# A nanobody against bacterial GTP pyrophosphokinase

A lysine on a loop of the target, a bacterial GTP pyrophosphokinase, marks this site. The starting nanobody lays its CDR3 alongside that lysine, while CDR1 and CDR2 face a nearby helix rich in charged residues.

Target: MLEQAITIAVNAHQGQKDKNGMPYILHPLRIMFQGKNLDEKIVGVLHDTLEDTNITAEYLRSNGFPEHIIEAIIIVSRLETETYEEFILKTKQNTLAKQIKIYDLTDNLDVKRLTFVSTTDAERMNKYLKALQVLQTD

Starting nanobody: QVQLVESGGGLVRTGGSLRLSCAASGSNLSDYDFKWYRQAPGLQREWIATIDSLRETKYASSVEGRFTGSRENEETVYLYLNNLEPEDTAVYYCEVSRGLGDPAYWGQGTQVTVSS

Structure prediction before any mutation:
């Protein structure tokens, strides 16, 4: 199942680039490697597929992924109707989605991958730090 | 699914000027930053300018004072290249992005050649 998830993610993100011009798939792979069990690794590598690609929940279901995996991927994908704060609170309510979002925010705060920190980068980082505080408090 | 097209490159003599443009199409880009990079043959890609979503600008020290970036609207930025020198010869790339956890979009590049 993990190999299938990796294959889906690689194919779905093919051609996408990150801010440094590297293949975007490296970000989902870094999230996957932070995972401590198979569920976290699978959701980690697939976490951006609903948001950033043409992959659907129905496609994942047809490929045999269990509902708790698909649910976590849906939850970690922000809806256009959600404020960022509502989105973070939603992810906090699902143990798997919460952990994946913590890994994702941690990777997004890796400032050494920026050329420099702009004003908008700094605002974004403060938003991410606040989100981490929310997710990491009981 | 943002597509970027750089234009305005060409051959110019030392001391000359060019205006590069980067036109983005697709989604709403109001929260995206535009960046300019260049790459000379055999060298790593070099960041040279940022025009962020708040229209603030930053420049690499190698071009500060000679290059000026501007953002006409949410989808279009310019880079004005003045007092060009042969070491400015490179392919110039435009990039648009927002966070490290979102895909960035890159153009194909436009060639700038400065003859002595």
């Amino acid at each position: 199942m993990l190999e299938q998830a990796i294959t889906i993610a690689v194919n779905a993100h093919q051609g996408q680039k990150d801010k440094n011009g590297m293949p975007y798939i490296l970000h989902p792979l870094r999230i996957m490697f932070q995972g401590k069990n198979l569920d976290e690794k699978i959701v980690g590598v697939l976490h951006d597929t609903l948001e950033d690609t043409n992959i659907t929940a129905e496609y994942l279901r047809s490929n045999g992924f269990p509902e708790h995996i698909i649910e976590a991927i849906i939850i970690v994908s922000r809806l256009e109707t959600e404020t960022y704060e509502e989105f973070i609170l939603k992810t906090k309510q699902n143990t798997l989605a919460k952990q994946i979002k913590i890994y994702d925010l941690t990777d997004n705060l890796d400032v050494k991958r920026l050329t420099f920190v702009s004003t908008t980068d700094a605002e974004r980082m403060n938003k991410y730090l606040k989100a981490l505080q929310v997710l990491q408090t009981d | 699914q943002v597509q970027l097209v750089e234009s305005g490159g060409g051959l110019v003599r030392t001391g000359g000027s060019l205006r590069l443009s980067c036109a983005a199409s697709g989604s709403n880009l109001s929260d995206y930053d535009f960046k300019w990079y260049r790459q000379a043959p055999g060298l790593q890609r070099e960041w040279i300018a940022t025009i962020d979503s708040l229209r603030e600008t930053k420049y690499a020290s190698s071009v500060e004072g000679r290059f000026t970036g501007s953002r006409e609207n949410e989808e279009t930025v310019y880079l004005y290249l003045n007092n060009l020198e042969p070491e400015d010869t490179a392919v110039y790339y435009c990039e648009v992005s927002r966070g490290l956890g979102d895909p960035a979009y890159w153009g194909q590049g436009t060639q700038v050649t400065v003859s002595s």

All structures and outcomes here come from computational prediction, and none from measurement. Residues are numbered sequentially along each chain, not by an antibody scheme. Every substitution is in the binder, and each mutant is compared with the working design, the best so far.

## Glu56Lys and Asp102Ser

With Glu56Lys in CDR2 and Asp102Ser in CDR3, predicted affinity increases. Asp102 sits near the target's Glu51 and Asp52, so neutral serine, which only grazes target Asp18 and Tyr24, plausibly relieves repulsion. The binder's Gln1 now engages that acidic stretch. Lys56 gives up the glutamate's hydrogen bond to target Thr119 and finds no stable partner here. Neither substitution can be credited alone, and both enter the working design.

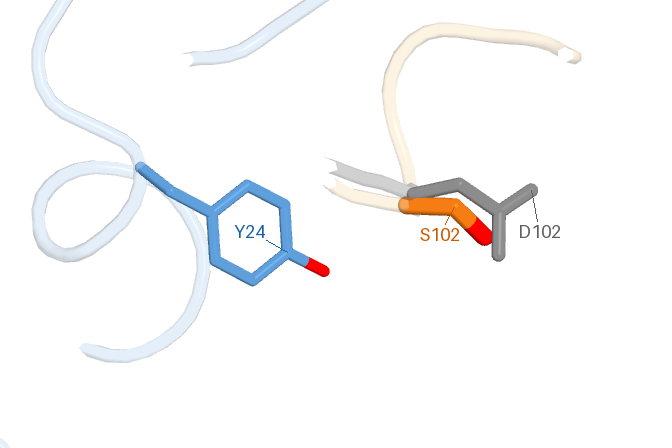
Asp102Ser beside target Tyr24, with the old side chain gray, the new one orange and target residues blue. Dashes in these pictures mark polar contacts in a single prediction; the discussion ignores those that don't recur across predictions.

## Leu54Arg

Leu54Arg in CDR2 is computed to be unfavorable. Leucine rests against target Thr120 and Glu123, whereas arginine forms a salt bridge with Glu123. Elsewhere, binder Gln1 loses its backbone hydrogen bond to target Glu51. An exposed ion pair may be poor compensation for nonpolar contact, and Leu54 stays.

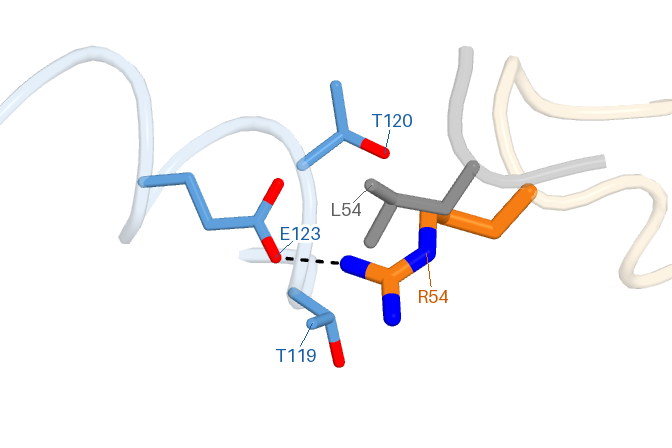
Leu54Arg with target Thr119, Thr120 and Glu123.

## Gly99Glu and Ser102Ile

Pairing Gly99Glu with Ser102Ile in CDR3 decreases predicted affinity sharply. Gly99 lies lightly against target Lys19 and Arg124, and Ser102 against Asp18 and Tyr24. The mutant has no reliably modelled binding mode. Added bulk may disturb the loop, but the two effects cannot be separated.

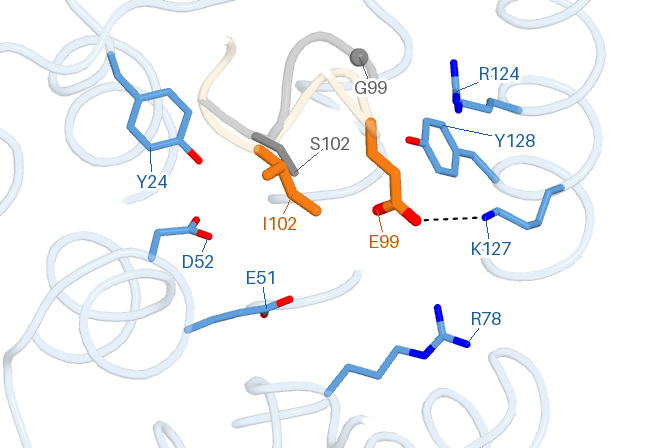
Gly99Glu and Ser102Ile amid target Tyr24, Glu51, Asp52, Arg124 and Tyr128.

## Gly99Leu

On its own, Gly99Leu is computed to be strongly unfavorable. The binder's placement again becomes uncertain, leaving no contacts to interpret. Glycine hardly meets the target, so its value may lie in its small size or the backbone angles it allows.

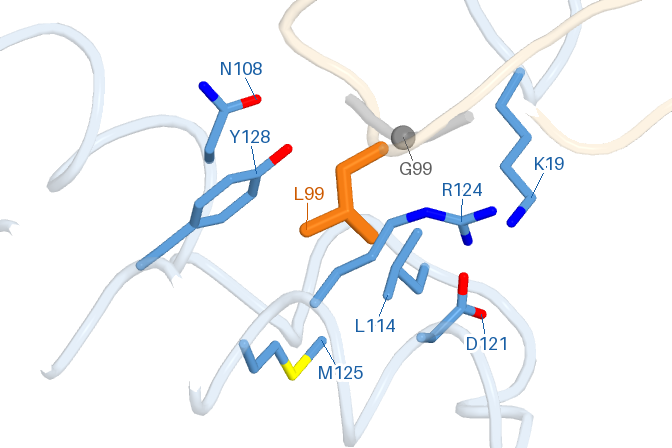
Gly99Leu among target Lys19, Asn108, Leu114, Arg124 and Tyr128.

## Asp52Tyr and Gly99Glu

Predicted affinity decreases when Asp52Tyr in CDR2 accompanies Gly99Glu. The tyrosine contacts target Thr120, as the aspartate does. Glu99 reaches target Asn108 and hydrogen-bonds to Tyr128, showing that a side chain can be accommodated at this position. However, binder Asp33 and Leu54 both lose their hold on Thr120. Either substitution could be responsible, and neither is kept.

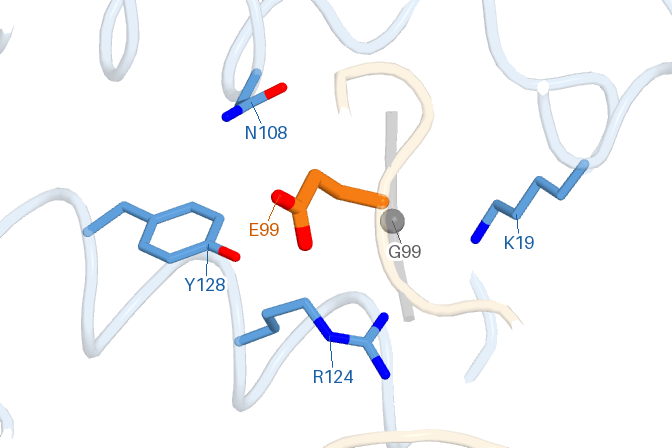
Gly99Glu with target Lys19, Asn108, Arg124 and Tyr128.

## Gly101His

Gly101His in CDR3 brings a large decrease in predicted affinity. The glycine's backbone hydrogen-bonds to target Tyr24 and Asn108, while the histidine mutant cannot be placed with confidence. A ring may be difficult to fit where the main chain comes so close to the target.

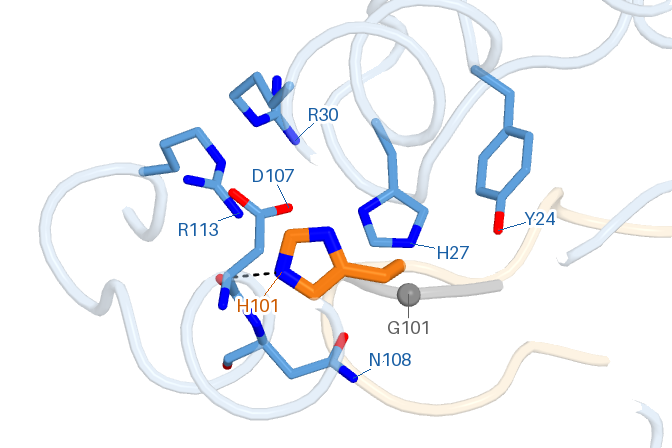
Gly101His among target Tyr24, His27, Asp107, Asn108 and Arg113.

## Ser53Arg and Leu100Lys

Together, Ser53Arg in CDR2 and Leu100Lys in CDR3 are computed to be highly unfavorable. Ser53 only brushes target Thr120, while Leu100 nestles against target Lys19, Arg113 and Leu114. No dependable complex emerges. Lysine would bring positive charge between basic residues and weaken nonpolar contact, though Arg53 may share the blame.

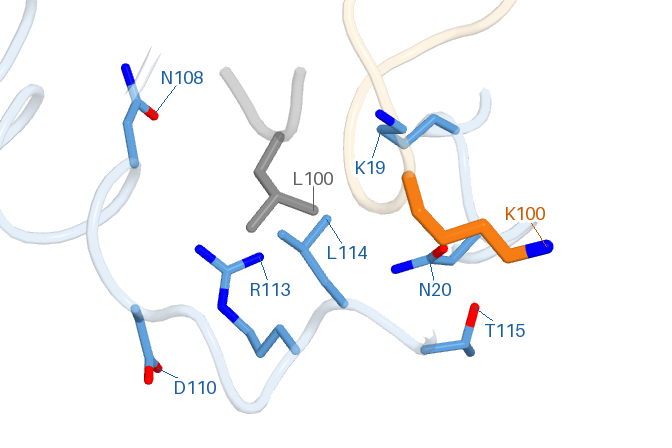
Leu100Lys, laid onto the earlier design's pose, near target Lys19, Arg113 and Leu114.

## Asp52Tyr

Asp52Tyr alone decreases predicted affinity. The binder's aspartate sits against target Thr120, but the tyrosine only skims Ser118 and Thr120. Binder Asp33 loses its hydrogen bond to Thr120, as it does in the double mutant, which suggests that the ring unsettles this edge of the interface.

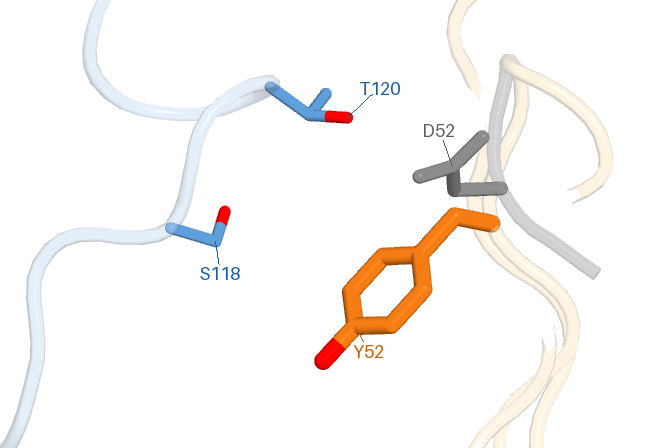
Asp52Tyr beside target Ser118 and Thr120.

## Leu54Asp

The computed effect of Leu54Asp is unfavorable. Leucine's contacts with target Thr120 and Glu123 give way to an uncertain pose. Aspartate could be repelled by Glu123, but arginine also loses ground here, so the simpler inference is that this position prefers a nonpolar side chain.

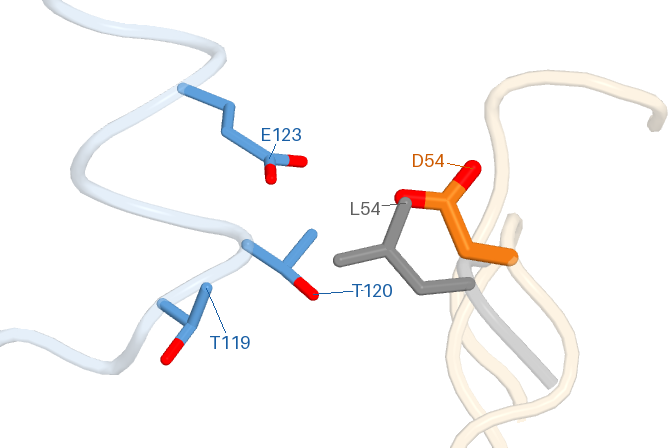
Leu54Asp with target Thr119, Thr120 and Glu123.

## Ser97Asp

Ser97Asp in CDR3 is computed to be favorable. Serine scarcely reaches target Lys19, whereas aspartate lies against it, bringing negative charge near the lysine without a modelled salt bridge. CDR1 also engages target Arg78, through a backbone hydrogen bond from Asn28 and a salt bridge from Asp31. These gains apparently outweigh lost contacts with target Thr120 and Asn108. Asp97 joins the working design.

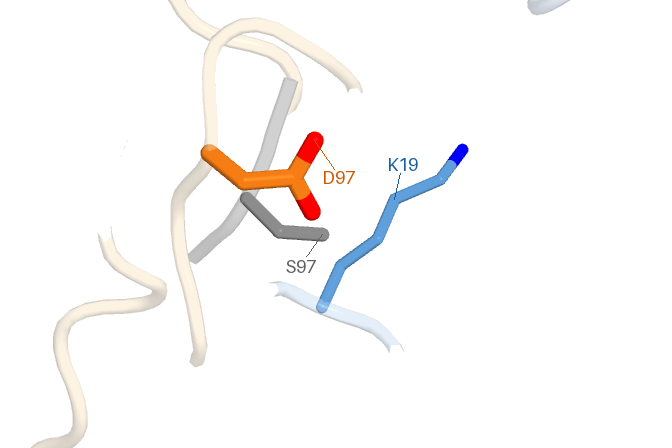
Ser97Asp beside target Lys19.

## Asp33Glu

Lengthening a CDR1 side chain with Asp33Glu decreases predicted affinity. Aspartate forms a salt bridge with target Arg124, while glutamate loses it and sits near the like-charged target Asp121. Binder Arg98 also loses its backbone hydrogen bond to target Tyr128. The charge is unchanged, so reach seems to be what matters, and Asp33 stays.

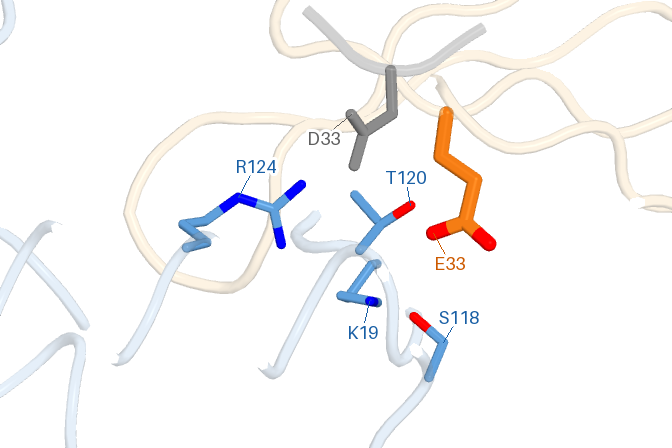
Asp33Glu with target Lys19, Ser118, Thr120 and Arg124.

## Gly26Glu

Predicted affinity decreases steeply with Gly26Glu in CDR1. Glycine just grazes target Glu80, and glutamate makes no lasting contact. Binder Asp97 gains a salt bridge with target Lys19, but Gln1 lets go of target Glu51, Asp52 and Thr53. Repulsion from Glu80 or an altered loop shape might shift the binder, though the local contacts do not establish a cause.

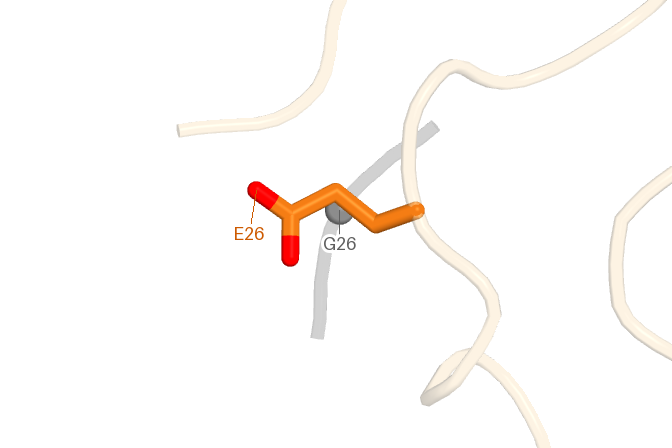
Gly26Glu, with the old binder laid onto the new pose and no target residue close enough to draw.

## Ser53Phe

Ser53Phe in CDR2 increases predicted affinity. Serine makes only glancing contact with target Arg124, while the phenyl ring lies against both Glu123 and Arg124, whose long side chains offer a nonpolar surface beneath their charged tips. Binder Asp31 gains a salt bridge with Arg124, and Leu54 gains contact with Glu123. The added fit appears to outweigh a new approach of binder Glu74 to target Glu80. Phe53 is carried forward.

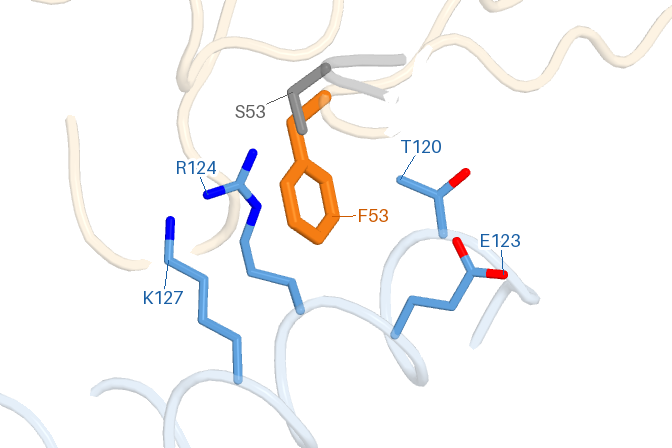
Ser53Phe with target Thr120, Glu123, Arg124 and Lys127.

## Ser102Gly

Trimming CDR3 with Ser102Gly is computed to be unfavorable. Both residues lightly meet target Asp18 and Tyr24, and only serine also reaches target Asp52. Binder Gln1 loses contact with that aspartate, and Leu100 with target Asn108. The local change explains little, although glycine may leave the loop too flexible. Ser102 remains.

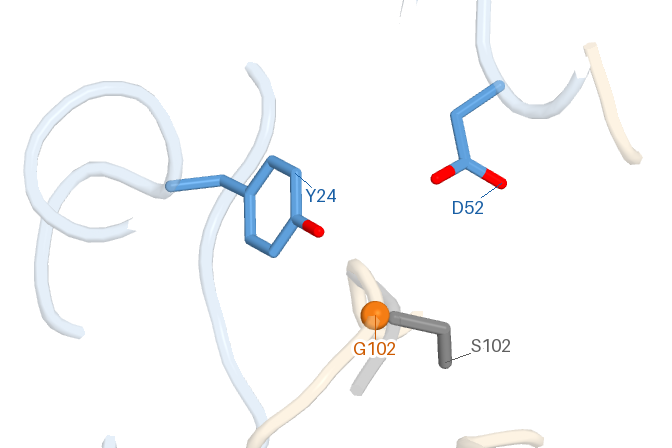
Ser102Gly near target Tyr24 and Asp52.

## Gly101His with Phe53 and Asp97 in place

In this background, Gly101His decreases predicted affinity. Histidine keeps the glycine's backbone hydrogen bond to target Tyr24, contacts Asn108 and hydrogen-bonds to Tyr128. Meanwhile, CDR1 loses Asn28's hydrogen bonds to target Arg78 and Glu80, and Asp31's salt bridge with target Arg124. The ring seems to fit only at a cost elsewhere, so Gly101 stays.

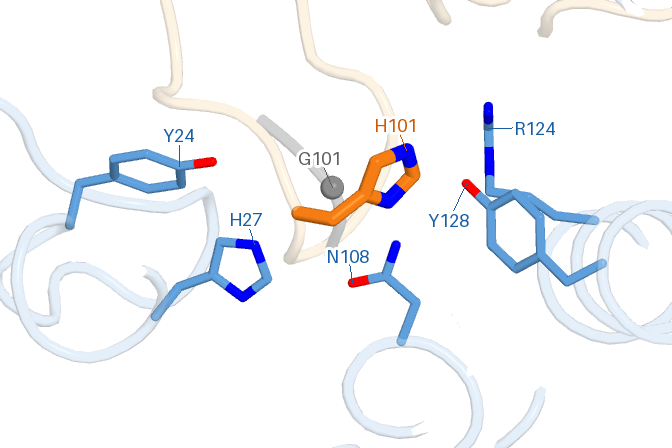
Gly101His with target Tyr24, His27, Asn108, Arg124 and Tyr128.

## The resulting design

The best design carries Ser53Phe, Glu56Lys, Ser97Asp and Asp102Ser. Its predicted affinity is far above that of the starting nanobody, and its interface is modelled with confidence. In this complex, binder Lys56 forms a salt bridge with target Glu123.

Final nanobody: QVQLVESGGGLVRTGGSLRLSCAASGSNLSDYDFKWYRQAPGLQREWIATIDFLRKTKYASSVEGRFTGSRENEETVYLYLNNLEPEDTAVYYCEVDRGLGSPAYWGQGTQVTVSS

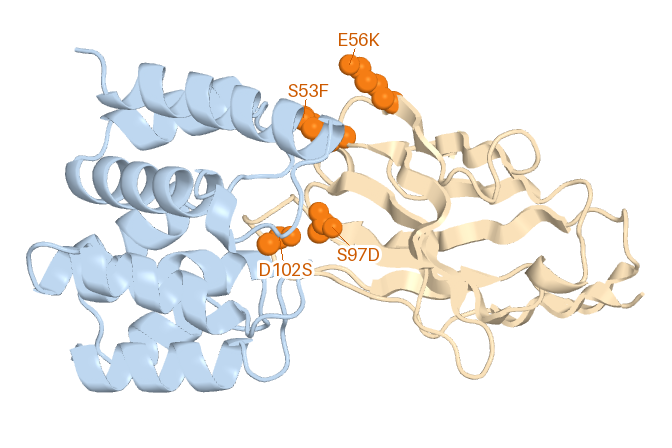
The final complex, with the target pale blue, the binder pale orange and side chains that differ from the start as orange spheres.

## What this target wants from a binder

The predictions favor acidic binder residues facing the target's basic ones: Asp31 toward Arg78, Arg124 and Lys127, the short Asp33 toward Arg124, and Asp97 beside Lys19. Along the helix, they favor nonpolar contact, with binder Phe53 across target Glu123 and Arg124 and binder Leu54 against Glu123. A compact aspartate at binder position 52 suits target Thr120.

CDR3 carries much of the remaining modelled interface. Leu100 lies against target Asn108, Arg113 and Leu114, and Pro103 against target Gln16, Tyr24 and Asp52. The backbones of binder Gly101 and Ala104 hydrogen-bond to target Tyr24 and Lys17, respectively. The target's acidic Glu51 and Asp52 pair with binder Arg98 and receive the N-terminal Gln1, and a small, neutral serine appears to suit binder position 102 nearby.

The predictions argue against replacing binder glycines 26, 99 and 101 with larger residues, putting either charge at position 54, lengthening Asp33 or adding a ring at position 52. They favor keeping contact across the whole site, since a new local bond often comes with losses elsewhere.